Student: The target is an IS110 family transposase from Lentzea sp. BCCO 10_0798: MPDPHPPAHIQVYGGVDTHTDTHHAAALDHLGQILGDAEFPATPDGCAQLLGWLTGFGPVTAVGVEGTGSYGKQLATLLRHNNLTVR

The starting antibody Fv, numbered sequentially along each chain, is: VH: QVQLVQSGAEVKKPGSSVKVSCKASGGIFRNPAISWVRQAPGQGLEWMGGIYVVPGTANYAQKFQGRVTITADESTSTAYMELSSLRSEDTAVYYCAREVPVARAKAKVPRFYMDIWGQGTTVTVSS VL: QSALTQPASVSASPGQSITISCTGTSSNIGGGYSVSWYQQHPGKAPKLLIFDFSKRPSGVSHRFSGSKSGNTASLTISGLQAEDEADYYCASLDNSMRTVFGTGTKVTVL

Predicted starting complex, target first:
């Protein structure tokens, strides 16, 4: 049964795998079910789109950012600036 | 339960600006993407732009770049669209719509749809 | 970006089925960006009928169905009824995260 809205009162968890050119993001609910996944350019606009996409599912409890070096630092900074917990 | 309630009709002169509001009532402003779509008399729907309330980033249709400003105030659950340098061609009904992501989409591109629409705001530009 | 292409009008008698096409490009429909369909009666705001090509929200009749092939999405209305007389629009995101609406189709029930 398709629902045009995410369920009310869910908690959203994000996972991001960072790369040179793209970031792959997954959104999960509090039961561990996948809400979605999408790729975004590794640019300031792409990171803003990623954050808007993720928060569109509902309130975000935490975001795990994978990858080393500067690729993940820019994203983590944006997430923290918007008061999201980064793990 | 969530409704989008827009500000009332406006009559404007050419060269002026209009600012239309769109308030989410009956709930939390929890799906923070709001789009603005206009429809001139007898014409189709035309997307003007939208905003992700978090992080406050707006995206505009190229046609309106430089004339439209879209903002949101999370504390009042209200989005705004301001169109400047009005012309008679800007006479239209202006709609806001909430955009939500598709859950469990089967593609690696983001997918959205407009699930809730405001009632529309008529803006008439005449001398 | 150019609007998605729809037929200007489609008509049929009550009880018949109609199909409305919505053709885009590789930068929107063909790139996997979803298509949604909206119904608009005169003087009313648009209403969501179909999202993600074929998914139907709660409260929308099973007479409405959607599909996709390549750059073209389709809306089918089966068992046409008088209240289906309205304008119909498709929409998709494109690769710049902008929404593109279709040109619109007027459905007339004969």
């Amino acid at each position: 049964m398709p629902d045009p809205h995410p369920p009310a009162h869910i908690q959203v968890y994000g996972g991001v795998d960072t790369h040179t050119d793209t970031h792959h993001a997954a959104a999960l609910d509090h039961l561990g079910q996948i809400l979605g996944d999408a790729e975004f350019p590794a640019t300031p606009d792409g990171c803003a789109q990623l954050l808007g996409w993720l928060t569109g599912f509902g309130p975000v409890t935490a975001v795990g950012v994978e990858g080393t070096g500067s690729y993940g630092k820019q994203l983590a900074t944006l997430l923290r600036h918007n008061n999201l917990t980064v793990r | 339960q969530v409704q989008l309630v827009q500000s009332g009709a406006e009559v404007k002169k050419p060269g002026s600006s209009v600012k239309v509001s769109c308030k989410a009532s009956g709930g939390i402003f929890r799906n923070p993407a709001i789009s603005w779509v206009r429809q001139a008399p007898g014409q189709g729907l035309e997307w003007m732009g939208g905003i992700y309330v978090v992080p406050g980033t707006a995206n505009y249709a190229q046609k309106f770049q430089g004339r439209v400003t879209i903002t949101a105030d999370e504390s009042t659950s209200t989005a705004y669209m301001e169109l400047s340098s009005l012309r008679s061609e800007d006479t239209a009904v202006y709609y806001c719509a909430r955009e939500v992501p598709v859950a469990r989409a089967k593609a690696k591109v983001p997918r959205f749809y407009m699930d809730i629409w405001g009632q529309g705001t008529t803006v008439t530009v005449s001398s | 970006q150019s609007a998605l292409t729809q037929p200007a009008s489609v008509s049929a008698s009550p009880g018949q089925s109609i199909t409305i096409s919505c053709t885009g490009t590789s930068s929107n429909i063909g790139g996997g960006y979803s298509v949604s369909w909206y119904q608009q009666h005169p003087g009313k705001a648009p209403k969501l009928l179909i999202f993600d090509f074929s998914k139907r929200p709660s409260g929308v009749s099973h007479r409405f169905s959607g599909s996709k092939s390549g750059n073209t999405a389709s809306l089918t209305i089966s068992g046409l009824q008088a209240e289906d007389e309205a304008d119909y629009y498709c929409a998709s995101l494109d690769n710049s995260m902008r929404t593109v609406f279709g040109t619109g189709t007027k459905v007339t029930v004969l």

Tutor: All the structures and binding outcomes here are computed predictions, and none comes from an assay.

Student: The first step makes heavy-chain swaps P32F, R104K and F112Y. Pro32 has no stable contact, Arg104 hydrogen-bonds to target Gln33 and Leu35, and Phe112 rests on target Trp53. What happens?

Tutor: The variant is predicted to bind far worse, so the start remains the running best. No reliable pose emerges to show which swap is responsible.

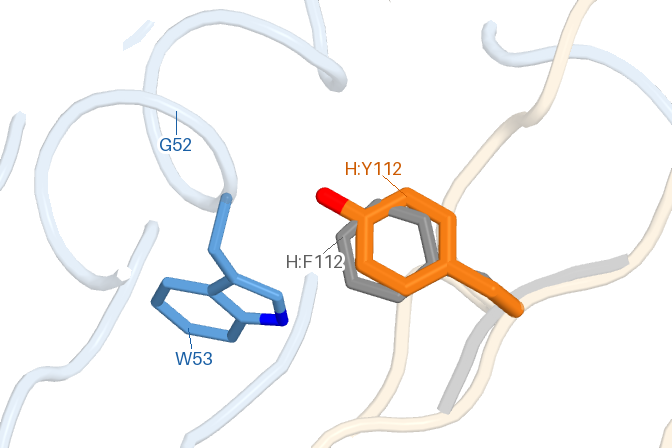
Heavy-chain F112Y overlaid on the earlier pose near target Gly52 and Trp53, with the old side chain gray, the new orange and target residues blue. Here and below, any dashes link polar atoms that lie close in one sampled model; the text follows the consensus of the predictions, so the two can differ.

Student: What about heavy-chain R98L and P110T? Arg98 hydrogen-bonds to target His5, and Pro110 sits against target Ala38, Phe40 and Trp53.

Tutor: That is computed to be very unfavorable, with no trustworthy placement. Polar threonine may suit that aromatic patch poorly, though the swaps cannot be separated.

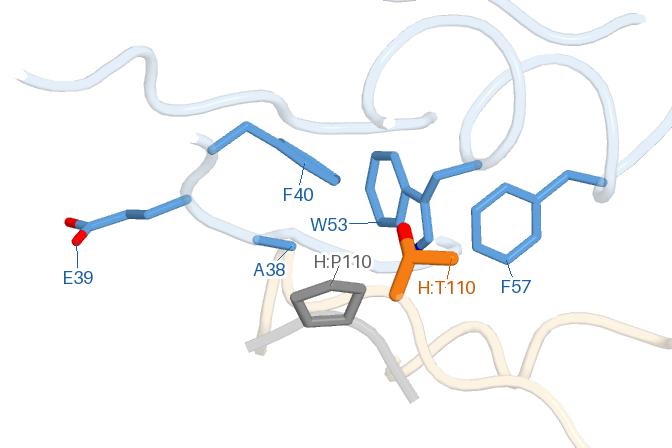
Heavy-chain P110T overlaid on the earlier pose near target Ala38, Phe40 and Trp53.

Student: And heavy-chain R104G with F112Y, revisiting the arginine by target Gln33 and Leu35 and the ring on target Trp53?

Tutor: This pair is predicted to bind better and joins the running best. Gly104 gives up target Gln33 but keeps the backbone hydrogen bond to Leu35, which needs no side chain. Tyr112 still lies on target Trp53 and also hydrogen-bonds to its backbone, plausibly through the added hydroxyl. Either swap could be helping.

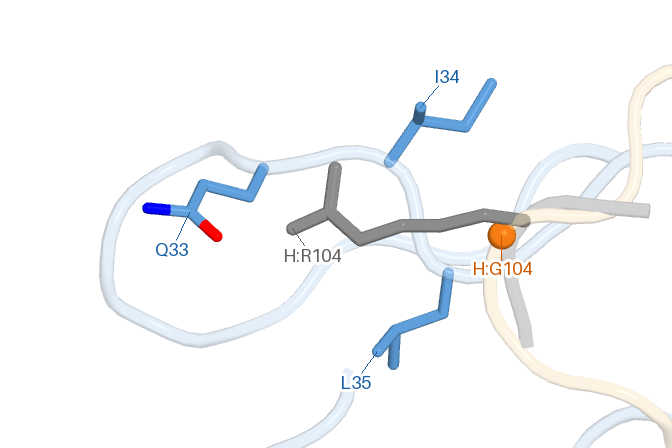
Heavy-chain R104G beside target Gln33, Ile34 and Leu35.

Student: Next come heavy-chain V109T, P110H and Y112W. Val109 grazes target Asp37 and Ala38, Pro110 meets target Ala38, Phe40 and Trp53, and Tyr112 holds that same tryptophan.

Tutor: Predicted binding is worse. Thr109 makes no lasting contact, His110 misses target Trp53, and Trp112 covers target Gly52 and Trp53 without the hydrogen bond. Those losses may outweigh a new salt bridge from heavy-chain Lys108 to target Glu39.

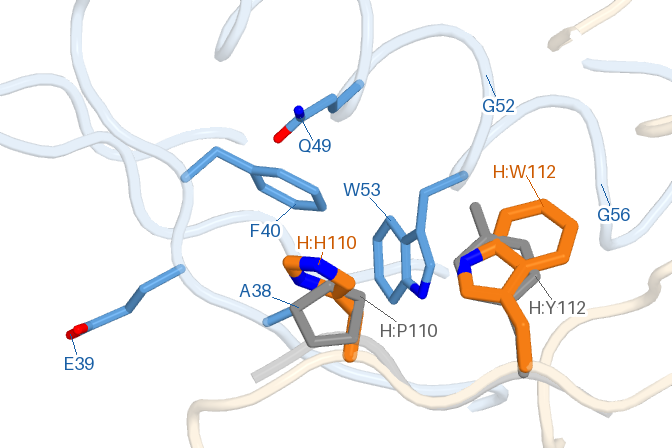
Heavy-chain P110H and Y112W near target Ala38, Phe40, Gly52 and Trp53.

Student: How about heavy-chain A103R and K106R? Ala103 only brushes target Leu35 and Phe57, and Lys106 just reaches target Asp37.

Tutor: Together they are computed to be favorable, and both carry forward. Arg103 lies against target Phe57 and hydrogen-bonds to its backbone, while Arg106 contacts target Ile34 and forms a salt bridge with Asp37. Arginine's reach and hydrogen-bonding tip probably turn near misses into useful contacts.

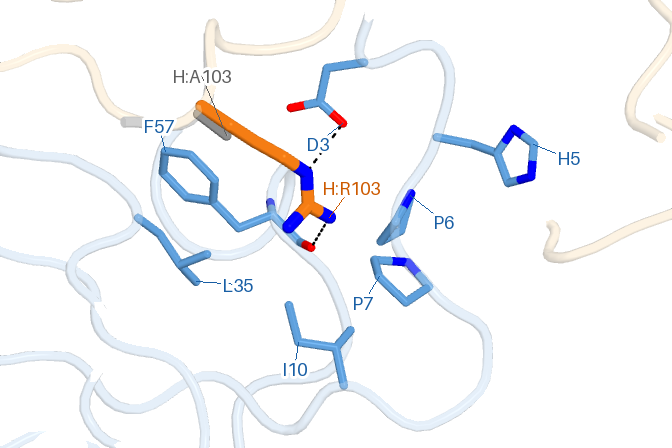
Heavy-chain A103R near target Pro6, Leu35 and Phe57.

Student: Now heavy-chain P101E with light-chain R56M? Pro101 rests on target Gly56 and Phe57, and Arg56 has no regular partner.

Tutor: The design is predicted to bind much worse and has no dependable pose. Placing a charge against a largely nonpolar surface may be the cost.

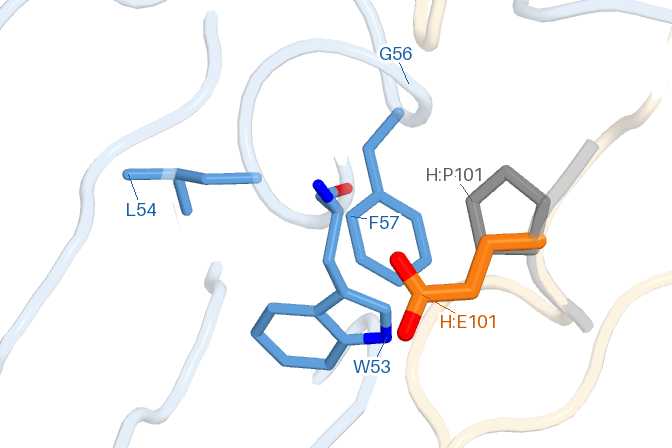
Heavy-chain P101E overlaid on the earlier pose near target Trp53, Gly56 and Phe57.

Student: Heavy-chain N31R and P32G replace residues without consistent target contacts. What follows?

Tutor: Predicted binding is about the same, so the running best stands. Arg31 hydrogen-bonds to the backbone of target Gly56 and touches Gly58, while Gly32 skims target Thr55 and Gly56. Added contacts need not bring a net gain.

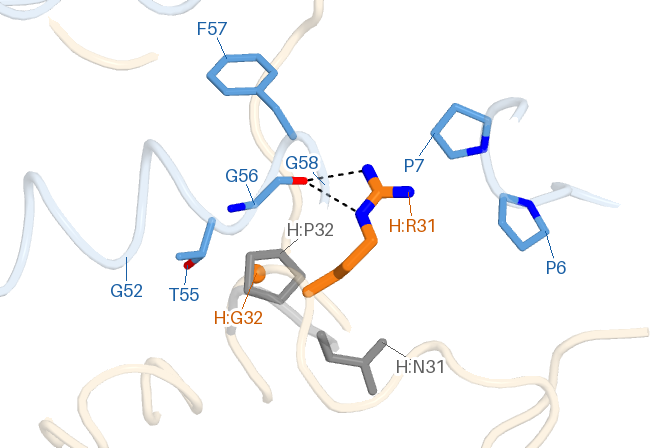
Heavy-chain N31R and P32G near target Thr55, Gly56 and Gly58.

Student: And heavy-chain R98G with R103Y? Arg98 now only grazes target Pro4 and His5, while Arg103 holds target Phe57.

Tutor: These are computed to be strongly unfavorable. The pose shifts, Gly98 is out of contact, and Tyr103 meets target Pro6 instead of Phe57. Losing the hydrogen bond to that phenylalanine's backbone may contribute.

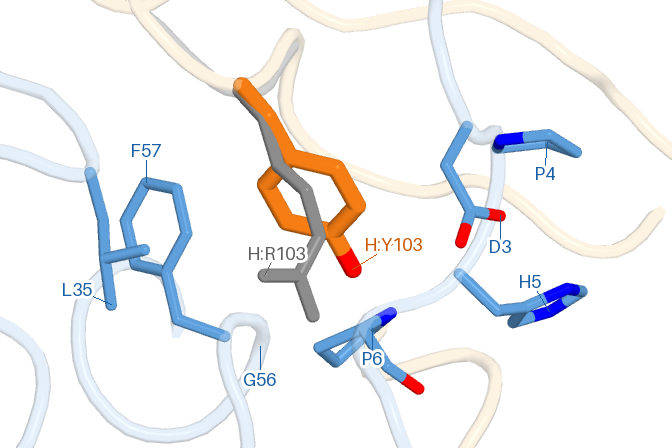
Heavy-chain R103Y near target Pro6 and Phe57.

Student: What of heavy-chain R30Y and D115V? Arg30 leans on target Pro59, and Asp115 lightly touches target Pro4 and His5.

Tutor: The prediction hardly changes, and neither is kept. Tyr30 covers target Gly58 and Pro59, while Val115 loses contact. Target Thr55 gains heavy-chain Asn31 but loses heavy-chain Val54, perhaps an even trade.

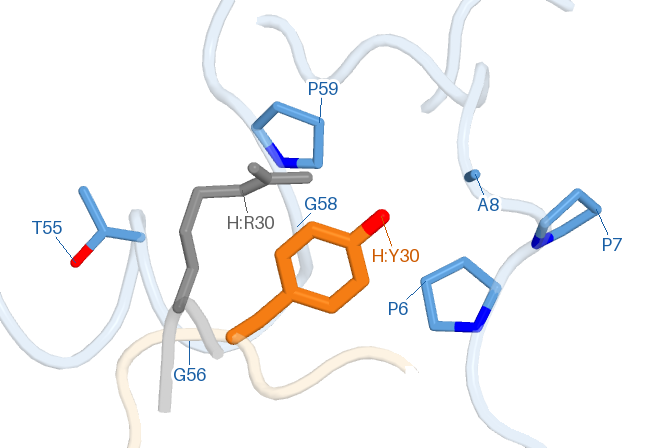
Heavy-chain R30Y near target Gly58 and Pro59.

Student: Then heavy-chain T57S and A105S, plus light-chain N28D? Thr57 contacts target Ala48, Ala105 pairs backbones with target Asp37, and Asn28 has no steady partner.

Tutor: The step is computed to be roughly neutral and is set aside. Ser57 only brushes target Ala48, Ser105 keeps the backbone bond, and Asp28 stays unengaged. These modest changes appear tolerated.

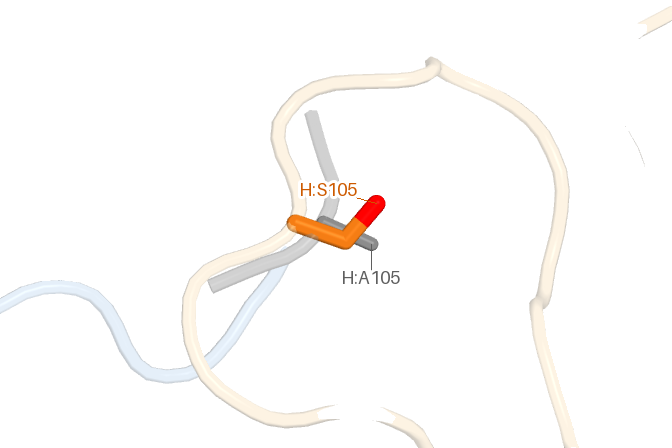
Heavy-chain A105S, with no target residue close enough to draw.

Student: Consider heavy-chain P55D and R103S with light-chain S58I. Pro55 sits on target Ala48 and Leu51, Arg103 holds target Phe57, and Ser58 has no stable contact.

Tutor: Far worse binding is predicted, without a credible pose. Aspartate probably suits that nonpolar patch badly, and serine lacks arginine's reach, but neither effect is isolated.

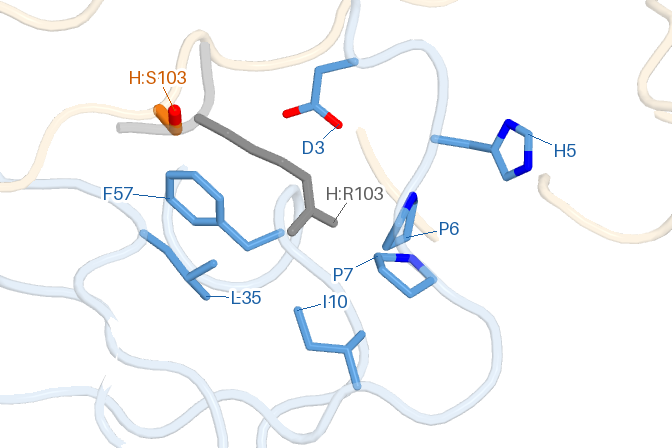
Heavy-chain R103S overlaid on the earlier pose near target Pro6 and Phe57.

Student: What about heavy-chain Y52L and G104K? Tyr52 lies over target Gln49 and Gly52, and Gly104 pairs backbones with target Leu35.

Tutor: This variant is predicted to bind far worse. Both new residues make only glancing contact, and the hydrogen bonds from heavy-chain positions 104 and 112 disappear. A flat ring may fit over the target helix at Gly52 better than leucine does. Size alone cannot explain a lysine penalty, since arginine kept the backbone bond there.

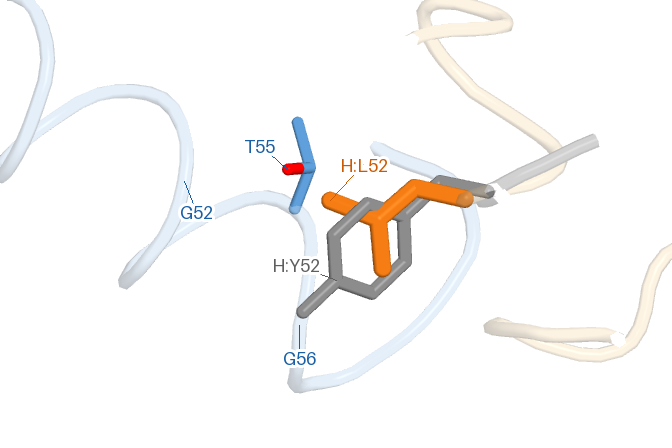
Heavy-chain Y52L near target Gly52, Thr55 and Gly56, with the old binder overlaid on the new pose.

Student: And heavy-chain R30N with Y112W? Arg30 touches target Pro59, while Tyr112 rests on and hydrogen-bonds to target Trp53.

Tutor: Computed binding stays about level, leaving the running best in place. Asn30 loses contact, and Trp112 spreads over target Gly52 and Trp53, perhaps offsetting the missing hydrogen bond. That points to P110H or V109T in the earlier loss involving Y112W.

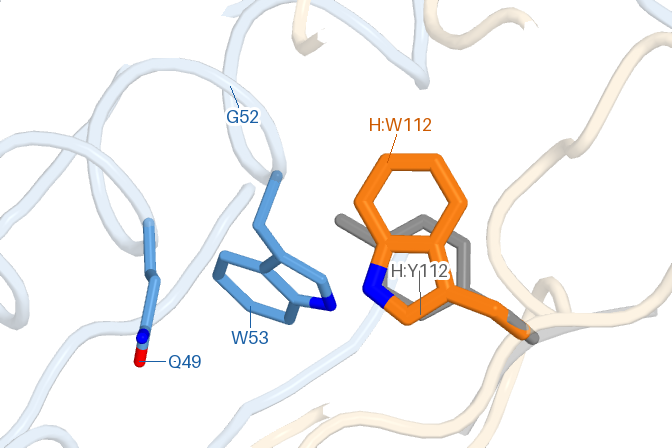
Heavy-chain Y112W near target Gln49, Gly52 and Trp53.

Student: Next are heavy-chain V102P and Y113L. Val102 skims target Leu35 and Phe57, and Tyr113 skims target Asp3 and Pro4.

Tutor: The pair is computed to be highly unfavorable. Pro102 keeps the light contacts and Leu113 settles on target Pro4, while heavy-chain Arg103 stops packing against target Phe57. With both gains and losses elsewhere, the contacts don't explain so large a drop.

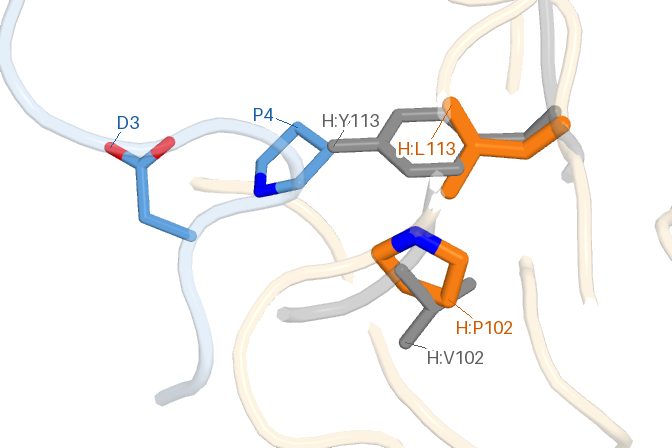
Heavy-chain V102P and Y113L with target Asp3 and Pro4.

Student: How do heavy-chain V54W and V109Y fare? Val54 nestles against target Leu51, Thr55 and Asn82, and Val109 grazes target Ala38.

Tutor: The variant is predicted to bind worse. Tyr109 gains nothing, and although Trp54 also reaches target Leu84, heavy-chain Pro55 comes off target Ala48. The bulky ring may displace its neighbor.

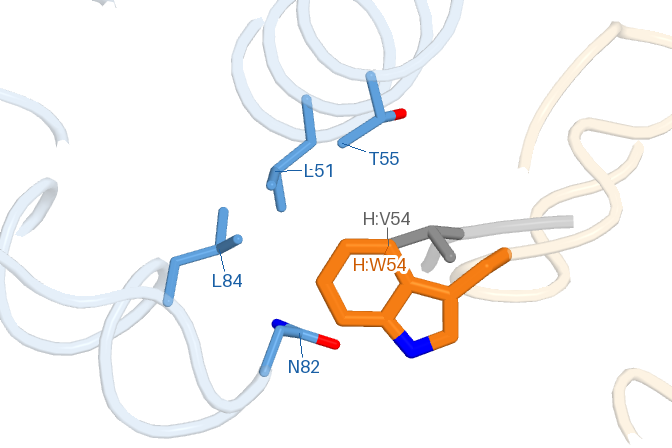
Heavy-chain V54W near target Leu51, Thr55, Asn82 and Leu84.

Student: And heavy-chain G104T with K108H? Gly104 pairs backbones with target Leu35, and Lys108 does so with target Glu39, adding a salt bridge.

Tutor: Much worse binding is predicted, and the pose is uncertain. Branched threonine may distort the loop, and mostly neutral histidine is a poor salt-bridge partner.

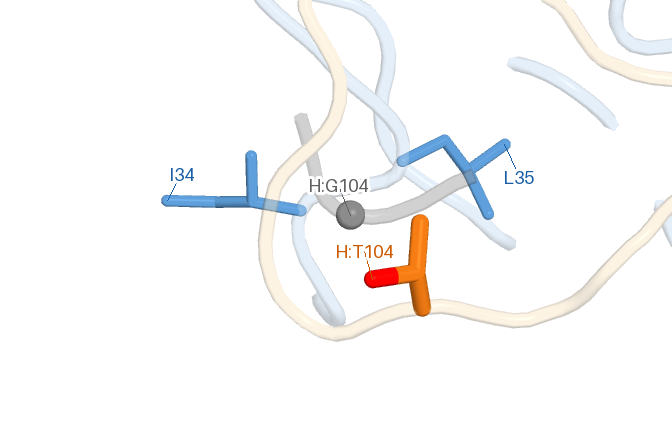
Heavy-chain G104T beside target Ile34 and Leu35.

Student: What about heavy-chain V100I, P101V and K108Y? Val100 brushes target Pro4, Pro101 meets target Gly56 and Phe57, and Lys108 holds target Glu39.

Tutor: That set is computed to be very unfavorable, with no reliable placement. Losing proline's rigidity or lysine's charge would each fit the earlier steps.

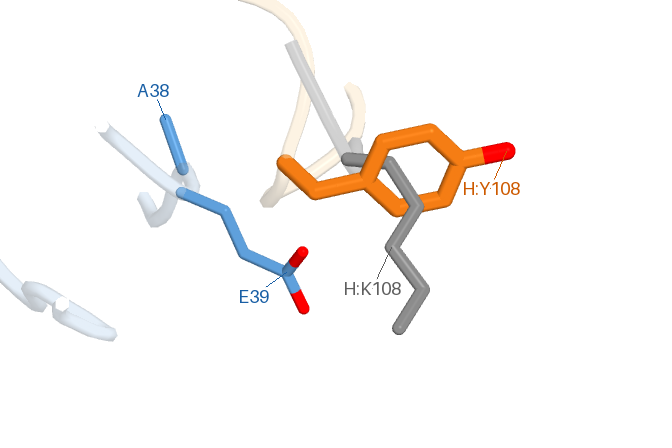
Heavy-chain K108Y overlaid on the earlier pose near target Ala38 and Glu39.

Student: And heavy-chain P32G, V102P and A105S? Pro32 has no stable contact, Val102 grazes target Leu35 and Phe57, and Ala105 pairs backbones with target Asp37.

Tutor: This combination is predicted to bind better and becomes the running best. Gly32 and heavy-chain Asn31 hydrogen-bond to target Thr55, and heavy-chain Pro101 gains target Trp53. Pro102 still touches lightly, as does Ser105, which loses its backbone bond. Each swap appeared earlier in a neutral or unfavorable step, so the benefit may come from how they reshape the loops together. It also casts suspicion on Y113L, the earlier partner of V102P.

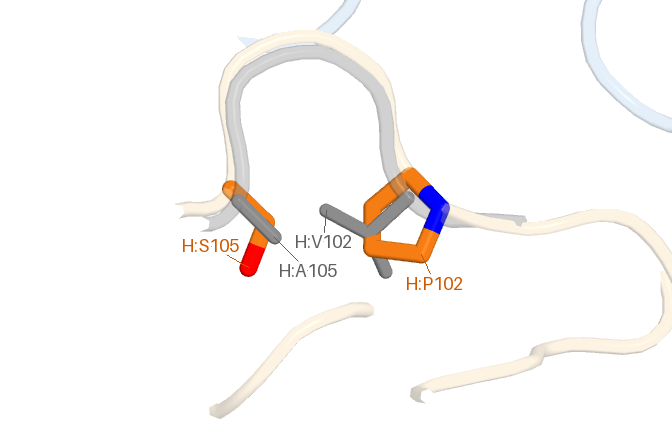
Heavy-chain A105S and V102P, with no target residue close enough to draw.

Student: Which design is best overall?

Tutor: The one carrying heavy-chain P32G, V102P, A103R, R104G, A105S, K106R and F112Y, with the light chain unchanged. It is predicted to bind far better than the start, with moderate confidence in its modelled interface: VH: QVQLVQSGAEVKKPGSSVKVSCKASGGIFRNGAISWVRQAPGQGLEWMGGIYVVPGTANYAQKFQGRVTITADESTSTAYMELSSLRSEDTAVYYCAREVPPRGSRAKVPRYYMDIWGQGTTVTVSS VL: QSALTQPASVSASPGQSITISCTGTSSNIGGGYSVSWYQQHPGKAPKLLIFDFSKRPSGVSHRFSGSKSGNTASLTISGLQAEDEADYYCASLDNSMRTVFGTGTKVTVL

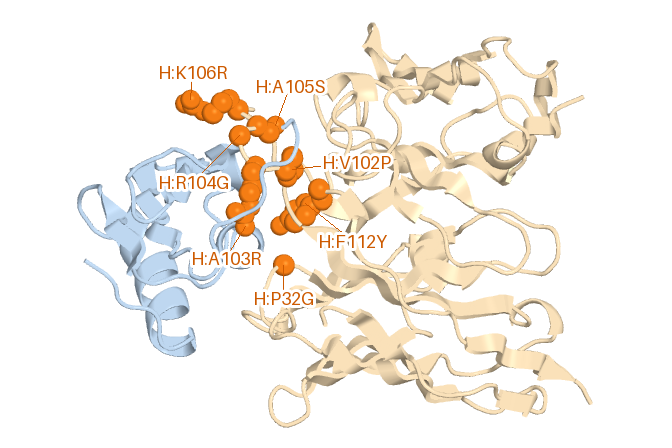
The final complex, with the target pale blue, the binder pale orange and side chains that differ from the start as orange spheres.

Student: So what does this target want from a binder?

Tutor: The predictions favor a heavy-chain CDR3 whose backbone, at Gly104, Ala107 and Lys108, hydrogen-bonds along the target strand from Leu35 to Glu39. They favor long, positive side chains at heavy-chain 103, 106 and 108, facing the target's Phe57 backbone, Asp37 and Glu39 respectively. Heavy-chain Pro101, Pro110 and an aromatic ring at 112 cover target Phe40, Trp53 and Phe57.

Along the target helix from Ala48 to Thr55, the preference is for flat heavy-chain Tyr52, compact, nonpolar Val54 and Pro55, and hydrogen bonds from Asn31 and Gly32. Light-chain Met97 adds contact with target Gln49.

The predictions discourage acidic residues at heavy-chain 55 or 101, bulk at 54, lysine or threonine at 104, and replacing heavy-chain Tyr52, Arg98, Pro101, Arg103, Lys108, Pro110 or Tyr113. Since every step combines swaps, each of these single-position preferences remains an inference.